# Redesigning a Two-Helix Minibinder Against RlpA

Target, the probable endolytic peptidoglycan transglycosylase RlpA from a Bacteroidota bacterium (possibly one domain of it): MKALLFVFCFFLAMPFEAQRADSIQVGTASFYAGKFEGRKCSSGEIFRQNKLTAAHKTLKFGTWVRVINLRNDSSVIVRINDRLPRSSRRCIDLTKRAAQRLNFLSKGVTKVRIEILKDSLP

Starting binder, an 86-residue minibinder: SELVKALEKEIAELEGQMVTLFLHAEDGIRDILDEAKERIEAGESAEKVAKEAEAKIRGVLKDYYAQLAKLQKQKNKVEAELKRNQ

This is the structural model for those sequences.
Amino acid sequence: MKALLFVFCFFLAMPFEAQRADSIQVGTASFYAGKFEGRKCSSGEIFRQNKLTAAHKTLKFGTWVRVINLRNDSSVIVRINDRLPRSSRRCIDLTKRAAQRLNFLSKGVTKVRIEILKDSLP
Amino acid sequence: SELVKALEKEIAELEGQMVTLFLHAEDGIRDILDEAKERIEAGESAEKVAKEAEAKIRGVLKDYYAQLAKLQKQKNKVEAELKRNQ
Repeated sequence: MKALLFVFCFFLAMPFEAQRADSIQVGTASFYAGKFEGRKCSSGEIFRQNKLTAAHKTLKFGTWVRVINLRNDSSVIVRINDRLPRSSRRCIDLTKRAAQRLNFLSKGVTKVRIEILKDSLP
Repeated sequence: SELVKALEKEIAELEGQMVTLFLHAEDGIRDILDEAKERIEAGESAEKVAKEAEAKIRGVLKDYYAQLAKLQKQKNKVEAELKRNQ
């Protein structure tokens, strides 16, 4: 019993980052203008600036990503629920709440790394 | 003071919103031009496509300038309050 417990705890201690970060994208992030509040996202969900969601060019709706602000190393986890135009120079548009957590509201834009999470997160 | 810091933060966030507003307008115009190019290459009348694209671009710019004016007005009010408290 104790040996089985140690093996079980060892599996739980496996590197968390190996489980969560299979794909990396680097690019520019911005956030939605205030006029978008209450509009329907491409996923059919209603857009809310106070949620942790984002628009991406290609990721499937419902995909969870970690967004790391490369200027200050802050990060936030958001769910993709909207589409960004293919022509955009940005790789991701964030809600105001997400941009606040990444501390770039005053800049309007920042350079980010995007890590696609395999596991669903709440 | 805490009030001065809050007012400075509000001004900075309004400036960040102006950057975002410009980037969204740029995306809209670029999409219109890319679609117009594709339609002409597909054989639509260049005159018709250009006229429709111009009308769409004018709409994007009208919305952009209307929203920019609102943000500038908000920023001016906060700047006046900041000056009064310094």

## The site and the starting interface

RlpA belongs to a family of enzymes that cut the glycan strands of the bacterial cell wall. The binder sits across three neighboring parts of it: a stretch from Ser30 to Lys35 and Phe36, a loop from Leu84 to Arg90, and a segment from Leu105 to Val109. The surface mixes nonpolar and aromatic groups with positive charge from Lys35, Lys96, Arg89 and Arg90.

Helix 1 of the binder makes most of the contacts. Its Gln17 and Thr20 lie against target Phe31, His24 against Tyr32 and Ala33, and Leu23 against Arg90. Farther along, Glu26 and Asp27 form salt bridges with Arg89 and Arg90, while Asp31 hydrogen-bonds to Ser87. Helix 2 contributes Asp63, in a salt bridge with Lys35, and Gln67, resting on the same lysine.

No binding has been measured here: the structures are modelled, and each verdict on binding is computed from how a structure prediction model rates the interface.

## p.Glu26Arg/Asp34Phe

The double variant p.Glu26Arg/Asp34Phe is predicted to impair binding, and the starting design remains the working design. Binder Glu26 pairs with target Arg89, whereas Asp34 only grazes Ser87. The variant has no reliably modelled pose, so its new contacts cannot be read. A likely factor is charge, since arginine at 26 would face Arg89 with a like charge, but the two substitutions are not separated.

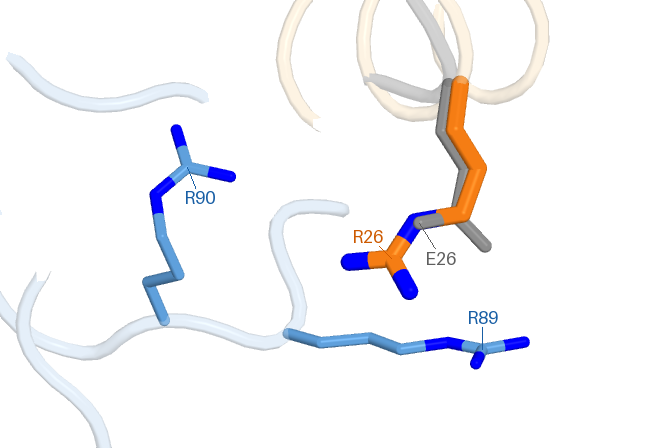
Close-up of p.Glu26Arg, with the old side chain gray, the new one orange and target Arg89 and Arg90 blue, the variant laid onto the earlier design's pose. Here and below, any dashes link polar atoms that lie close in one sampled model; the text follows the consensus of the predictions, so the two can differ.

## p.Gln17Glu

The substitution p.Gln17Glu strongly outperforms the starting design in silico and becomes the working design. Binder Gln17 rests on target Phe31. Glu17 keeps that contact and adds a salt bridge with Lys96 and a hydrogen bond to the backbone of Gly34. The gain plausibly comes from placing a negative charge beside a lysine. Elsewhere, Ala12 loses its contact with Ser106, and the hydrogen bond to Ser87 passes from Asp31 to Asp34.

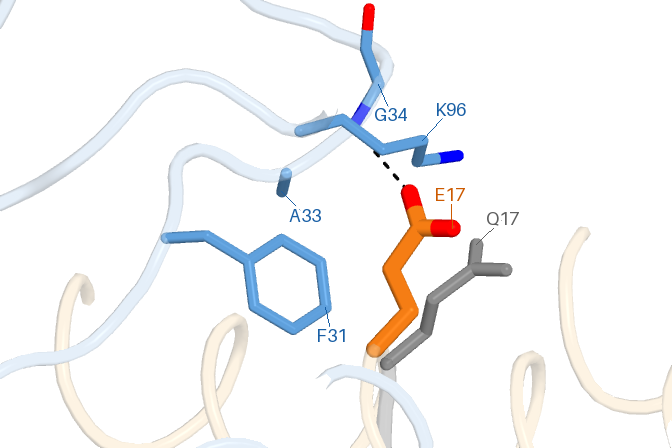
Close-up of p.Gln17Glu with target Phe31, Ala33, Gly34 and Lys96.

## p.Lys51Glu

With p.Lys51Glu, computed binding stays about level, and the working design is kept. Residue 51 is on helix 2 and has no lasting contact with the target as either lysine or glutamate. Even a full reversal of charge matters little here, presumably because the position is away from the interface. Ala12 regains its contact with Ser106, with no clear benefit.

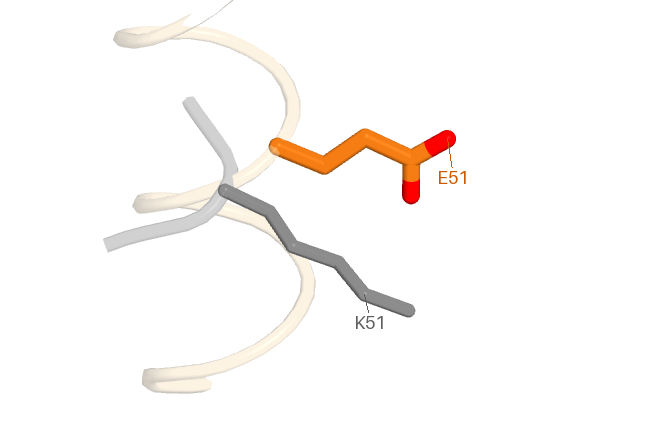
Close-up of p.Lys51Glu, where no target residue is close enough to be drawn.

## p.Asp27Trp/Arg30Trp

For p.Asp27Trp/Arg30Trp, predicted binding is much weaker, so neither tryptophan is carried forward. Binder Asp27 forms a salt bridge with target Arg90 and hydrogen-bonds to Ser88. Arg30 lies against Arg89 despite their like charges. The model settles on no dependable pose for the variant. Losing the acid that pairs with Arg90 is a probable cost, and two bulky rings may also fit poorly, but the pair does not show which substitution does more harm.

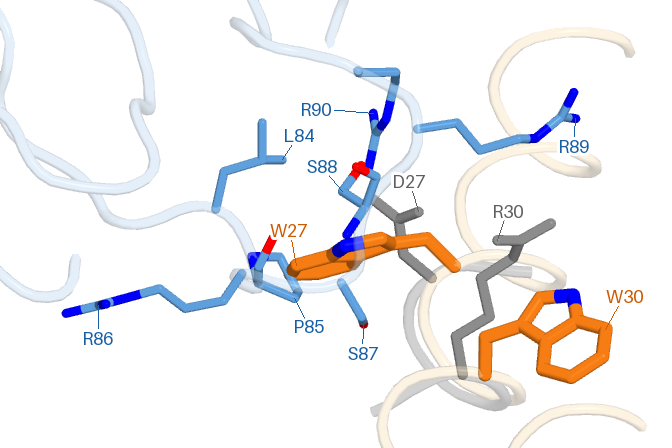
Close-up of p.Asp27Trp/Arg30Trp with target Leu84 through Arg90, the variant laid onto the earlier design's pose.

## p.Leu23Glu/Asp31Ile

The pair p.Leu23Glu/Asp31Ile underperforms in silico, and the working design stands. Leu23 packs against target Arg90, but Glu23 is modelled against Val109 instead, an awkward neighbor for a charged group. Ile31 rests on Pro85, where Asp31 had only weak contact with Pro85 and Ser87. Other contacts shift too: Glu17 loses its hydrogen bond to Gly34, and His24 no longer touches Ala33 or Phe36. The loss cannot be assigned to one substitution.

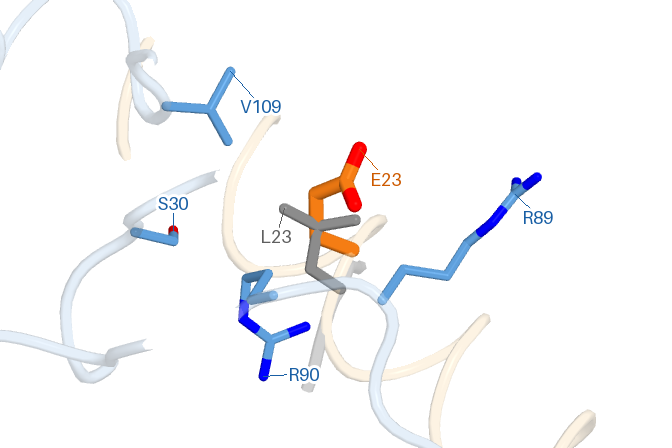
Close-up of p.Leu23Glu with target Ser30, Arg89, Arg90 and Val109.

## p.Glu17Asn

The substitution p.Glu17Asn is predicted to impair binding severely, and Glu17 is retained. In the working design this residue touches target Phe31, hydrogen-bonds to the Gly34 backbone and forms a salt bridge with Lys96. Asparagine is shorter and uncharged, so it cannot replace that salt bridge, which probably explains much of the drop. The variant's own pose is too uncertain to show what asparagine does instead.

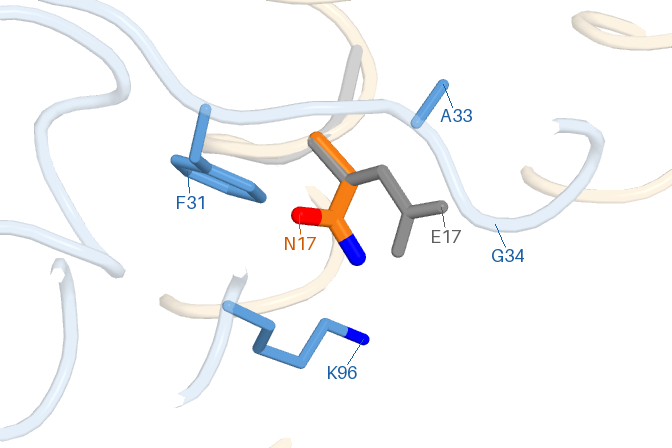
Close-up of p.Glu17Asn with target Phe31, Ala33, Gly34 and Lys96, the variant laid onto the earlier design's pose.

## p.Asn76Ala

The variant p.Asn76Ala leaves predicted binding essentially unchanged and is not adopted on its own. Residue 76, on helix 2, makes no stable target contact before or after the substitution. The hydrogen bond from Asp34 to Ser87 disappears, yet the verdict hardly moves, which suggests that this bond carries little weight.

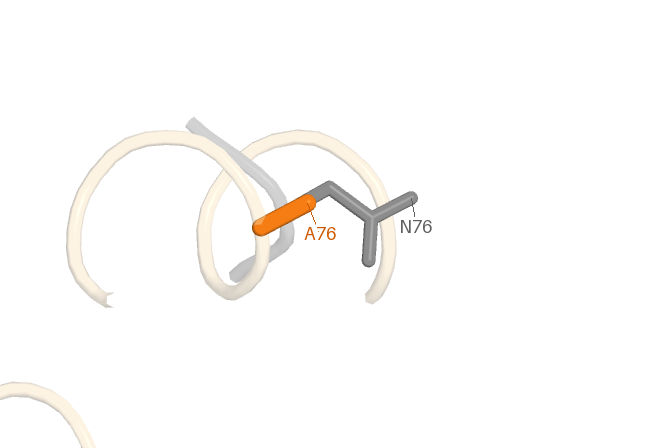
Close-up of p.Asn76Ala, where no target residue is close enough to be drawn.

## p.Thr20Ser/His24Lys

The double variant p.Thr20Ser/His24Lys is predicted to diminish binding greatly, and both original residues stay. Thr20 packs on target Phe31 and hydrogen-bonds to its backbone. His24 lies among Tyr32, Ala33 and Phe36, with hydrogen bonds to Arg90 and Asp93. No trustworthy pose emerges for the variant. Lysine lacks histidine's aromatic ring and brings positive charge near Arg90, a plausible source of trouble, though the serine may contribute.

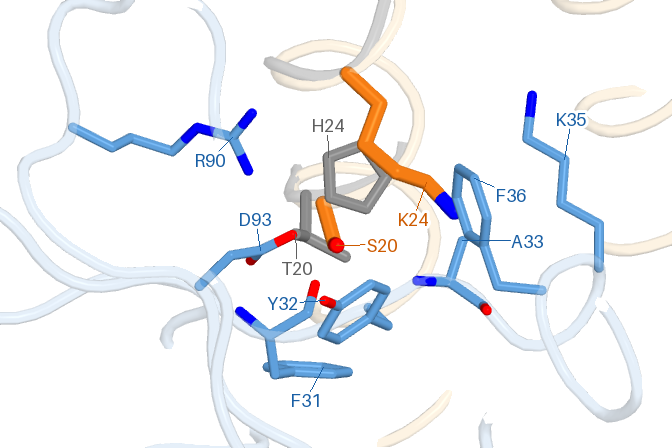
Close-up of p.Thr20Ser/His24Lys with target Phe31, Tyr32, Ala33, Lys35, Phe36, Arg90 and Asp93, the variant laid onto the earlier design's pose.

## p.His24Asn/Lys77Glu

With p.His24Asn/Lys77Glu, computed binding goes down sharply, and the working design again holds. His24 has the aromatic and polar contacts just described, while Lys77 on helix 2 has no steady contact with the target. Asparagine is polar but smaller and not aromatic, so it probably covers less of the surface around Tyr32 and Phe36. The pose is unreliable, and position 77 was changed at the same time, so this remains an inference.

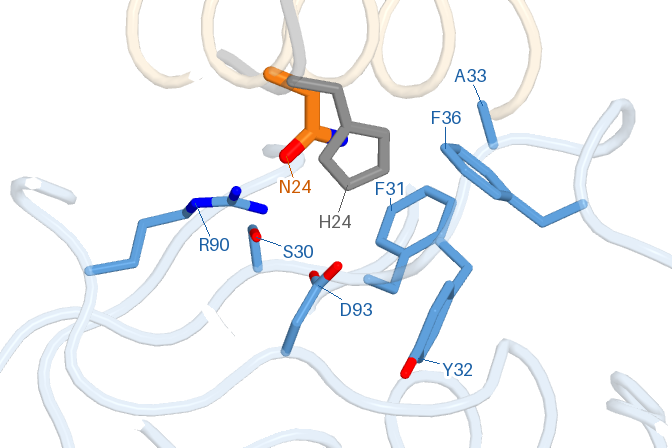
Close-up of p.His24Asn with target Ser30, Phe31, Tyr32, Ala33, Phe36, Arg90 and Asp93, the variant laid onto the earlier design's pose.

## p.Glu26Leu

The substitution p.Glu26Leu is predicted to weaken binding by a wide margin, so Glu26 remains. Its salt bridge with target Arg89 vanishes, and Leu26 finds no lasting contact to replace it. Leucine has no charge to offer the arginine, which is the simplest explanation. The losses also spread: Glu17 gives up its hydrogen bond to Gly34, and His24 its contacts with Tyr32 and Ala33.

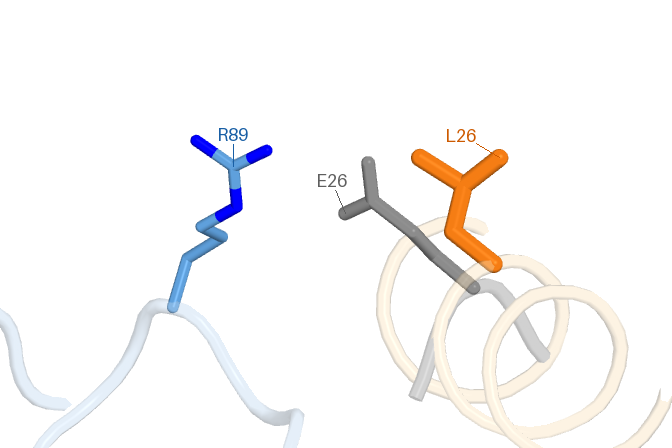
Close-up of p.Glu26Leu with target Arg89.

## p.Gln67Asn

The variant p.Gln67Asn is predicted to improve binding and becomes the working design, joining Glu17. On helix 2, both glutamine and the shorter asparagine rest on target Lys35, so the local contact looks the same. Elsewhere, Thr20 gains contact with Ala33, and the hydrogen bond from Asp34 to Ser87 is lost. These changes do not clearly explain the improvement.

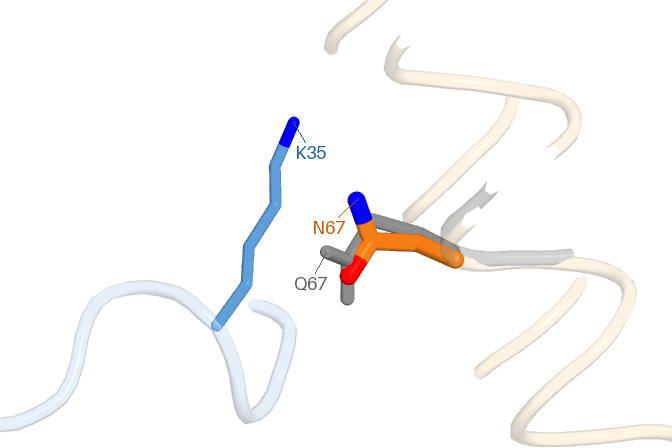
Close-up of p.Gln67Asn with target Lys35.

## p.Leu21Ala

The substitution p.Leu21Ala is predicted to impair binding drastically, and Leu21 is kept. Leu21 packs against target Lys35, presumably along the nonpolar part of the lysine side chain. Alanine is also nonpolar but much smaller, so lost bulk is the likely problem. The model offers no firm pose for the variant.

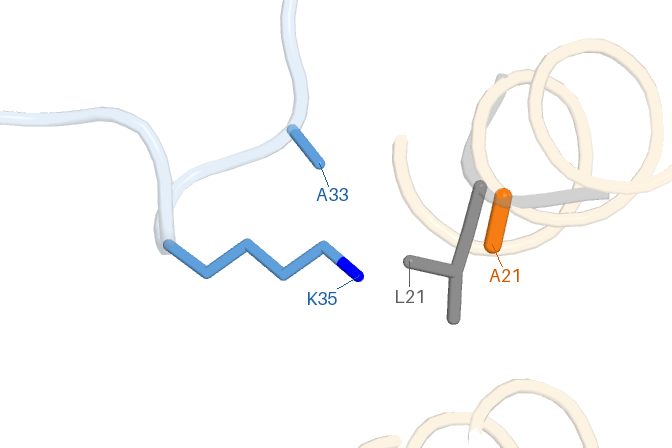
Close-up of p.Leu21Ala with target Ala33 and Lys35.

## p.Gly16Val

For p.Gly16Val, predicted binding is far weaker, and the glycine stays. Gly16 lies close to target Phe31 and to the segment from Leu105 to Gly108, touching them only lightly. With no side chain of its own, it lets helix 1 sit near this surface. Valine's added bulk probably crowds the space, although the variant's pose is too uncertain to confirm it.

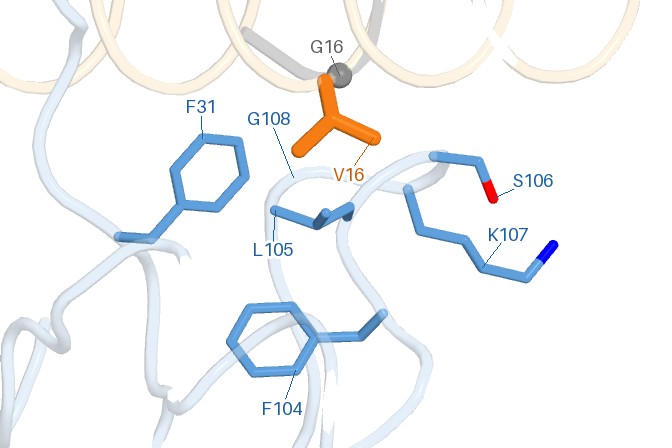
Close-up of p.Gly16Val with target Phe31 and Phe104 through Gly108, the variant laid onto the earlier design's pose.

## p.Thr20Pro/Asn76Ala

The pair p.Thr20Pro/Asn76Ala outperforms the working design in silico, and both substitutions are carried forward with Glu17 and Asn67. Pro20 still packs on target Phe31 but loses threonine's hydrogen bond to the Phe31 backbone and its contact with Ala33, which Leu21 now touches. Ala76 remains without a steady contact. Since p.Asn76Ala alone changed little in an earlier working design, proline is the likelier source of the gain, but it was not tested alone. The contacts do not explain the benefit, and proline inside a helix usually carries a structural risk.

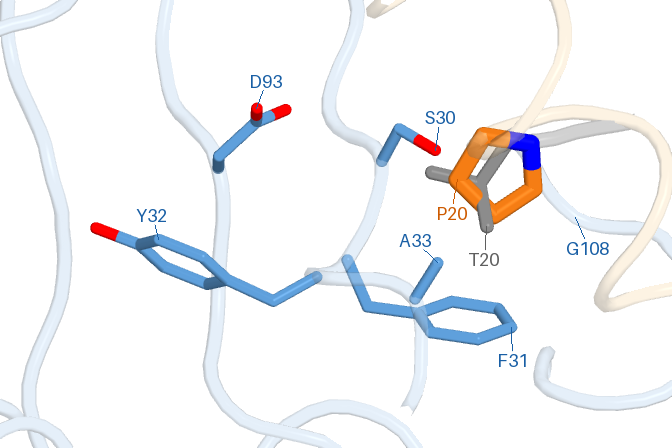
Close-up of p.Thr20Pro with target Ser30, Phe31, Tyr32, Ala33, Asp93 and Gly108.

## p.Gly16Thr

The substitution p.Gly16Thr is predicted to cut binding heavily, and Gly16 is retained. Thr16 does pack on target Ser106, and Pro20 gains contacts with Tyr32 and Ala33. In exchange, Glu13 loses Leu105, and Glu17 loses its packing on Phe31 and Ala33. The likely reason is again size: a side chain at 16 seems to displace neighbors that were already well placed.

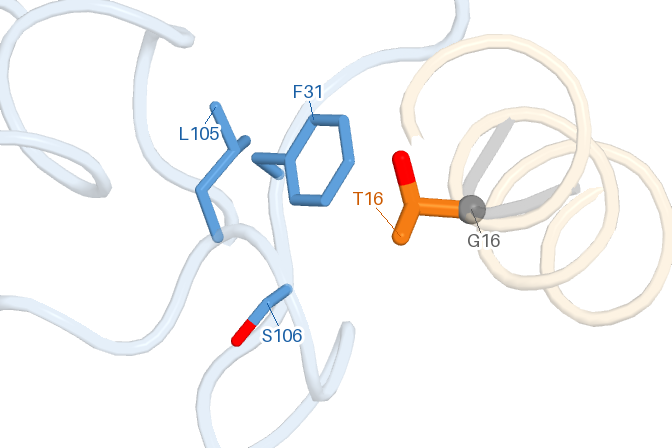
Close-up of p.Gly16Thr with target Phe31, Leu105 and Ser106, the old binder laid onto the new pose.

## p.Glu54Ala

With p.Glu54Ala, computed binding barely shifts, and the working design is unchanged. Residue 54 is on helix 2 and has no durable target contact as glutamate or alanine. Removing its charge therefore appears to cost the interface little.

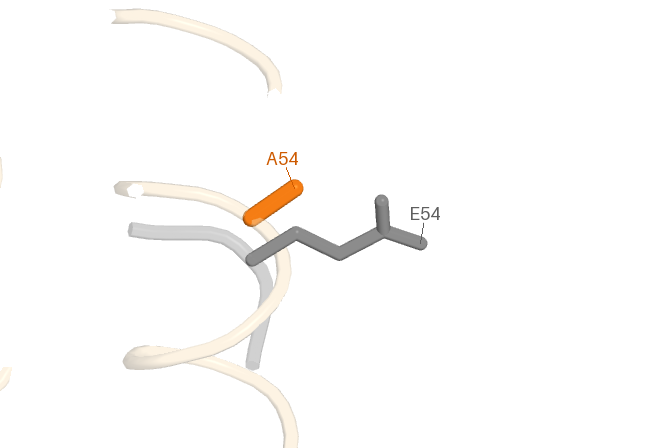
Close-up of p.Glu54Ala, where no target residue is close enough to be drawn.

## p.Asp31Glu/Glu41Lys

The double variant p.Asp31Glu/Glu41Lys comes out roughly even with the working design and is not adopted. Asp31 hydrogen-bonds to target Ser87, while the longer Glu31 packs on Pro85 instead. Residue 41 has no steady contact in either form. One modest contact seems to stand in for another, although offsetting effects from the two substitutions cannot be excluded.

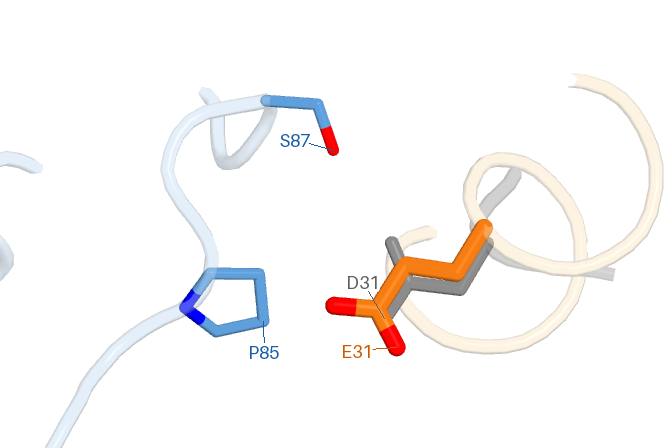
Close-up of p.Asp31Glu with target Pro85 and Ser87.

## The final design

The best design carries p.Gln17Glu/Thr20Pro/Gln67Asn/Asn76Ala. It is predicted to bind far more strongly than the starting design, with a confidently modelled interface.

Final binder: SELVKALEKEIAELEGEMVPLFLHAEDGIRDILDEAKERIEAGESAEKVAKEAEAKIRGVLKDYYANLAKLQKQKAKVEAELKRNQ

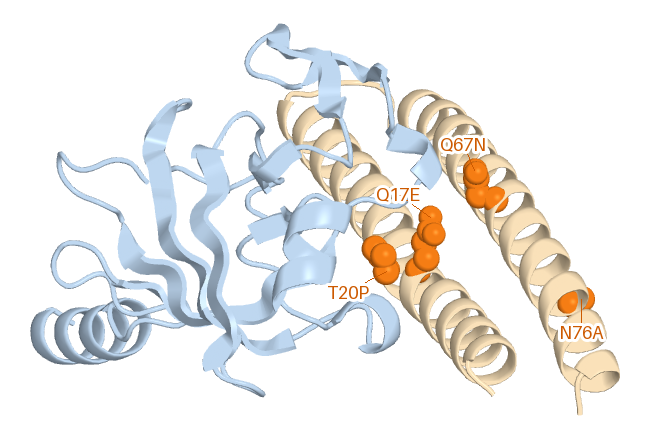
The whole final complex, with the target pale blue, the binder pale orange and the side chains that differ from the start shown as orange spheres.

## What this target wants from a binder

The predictions favor a helix 1 that matches acids to the target's basic residues. Position 17 is the clearest case: glutamate, which can reach Lys96 and the Gly34 backbone, is preferred over both glutamine and asparagine. Position 26 also favors glutamate, facing Arg89; leucine fares far worse, and arginine does poorly in a paired test. Asp27, facing Arg90, is best kept, though the evidence against tryptophan there comes from a double substitution.

Between these acids, the helix needs the right shapes. Position 16 favors glycine, since both valine and threonine are heavily penalized. Position 21 needs more nonpolar bulk than alanine provides, and leucine supplies it against Ala33 and Lys35. His24 suits its mixed aromatic and polar surroundings better than lysine or asparagine appears to, though each was tested alongside another change. Leu23 is a sensible choice beside Arg90, with the same caution. Proline is favored at 20 in combination with Ala76, for reasons the contacts leave open.

On helix 2, asparagine is preferred to glutamine at 67, against Lys35, while Asp63 keeps its salt bridge with that lysine throughout but was never varied. Positions 51, 54 and 76 have little predicted influence, so changes there are better judged by the binder's own folding and solubility. The main things to avoid are side-chain bulk at 16, loss of the acids at 17 and 26, and trimming Leu21.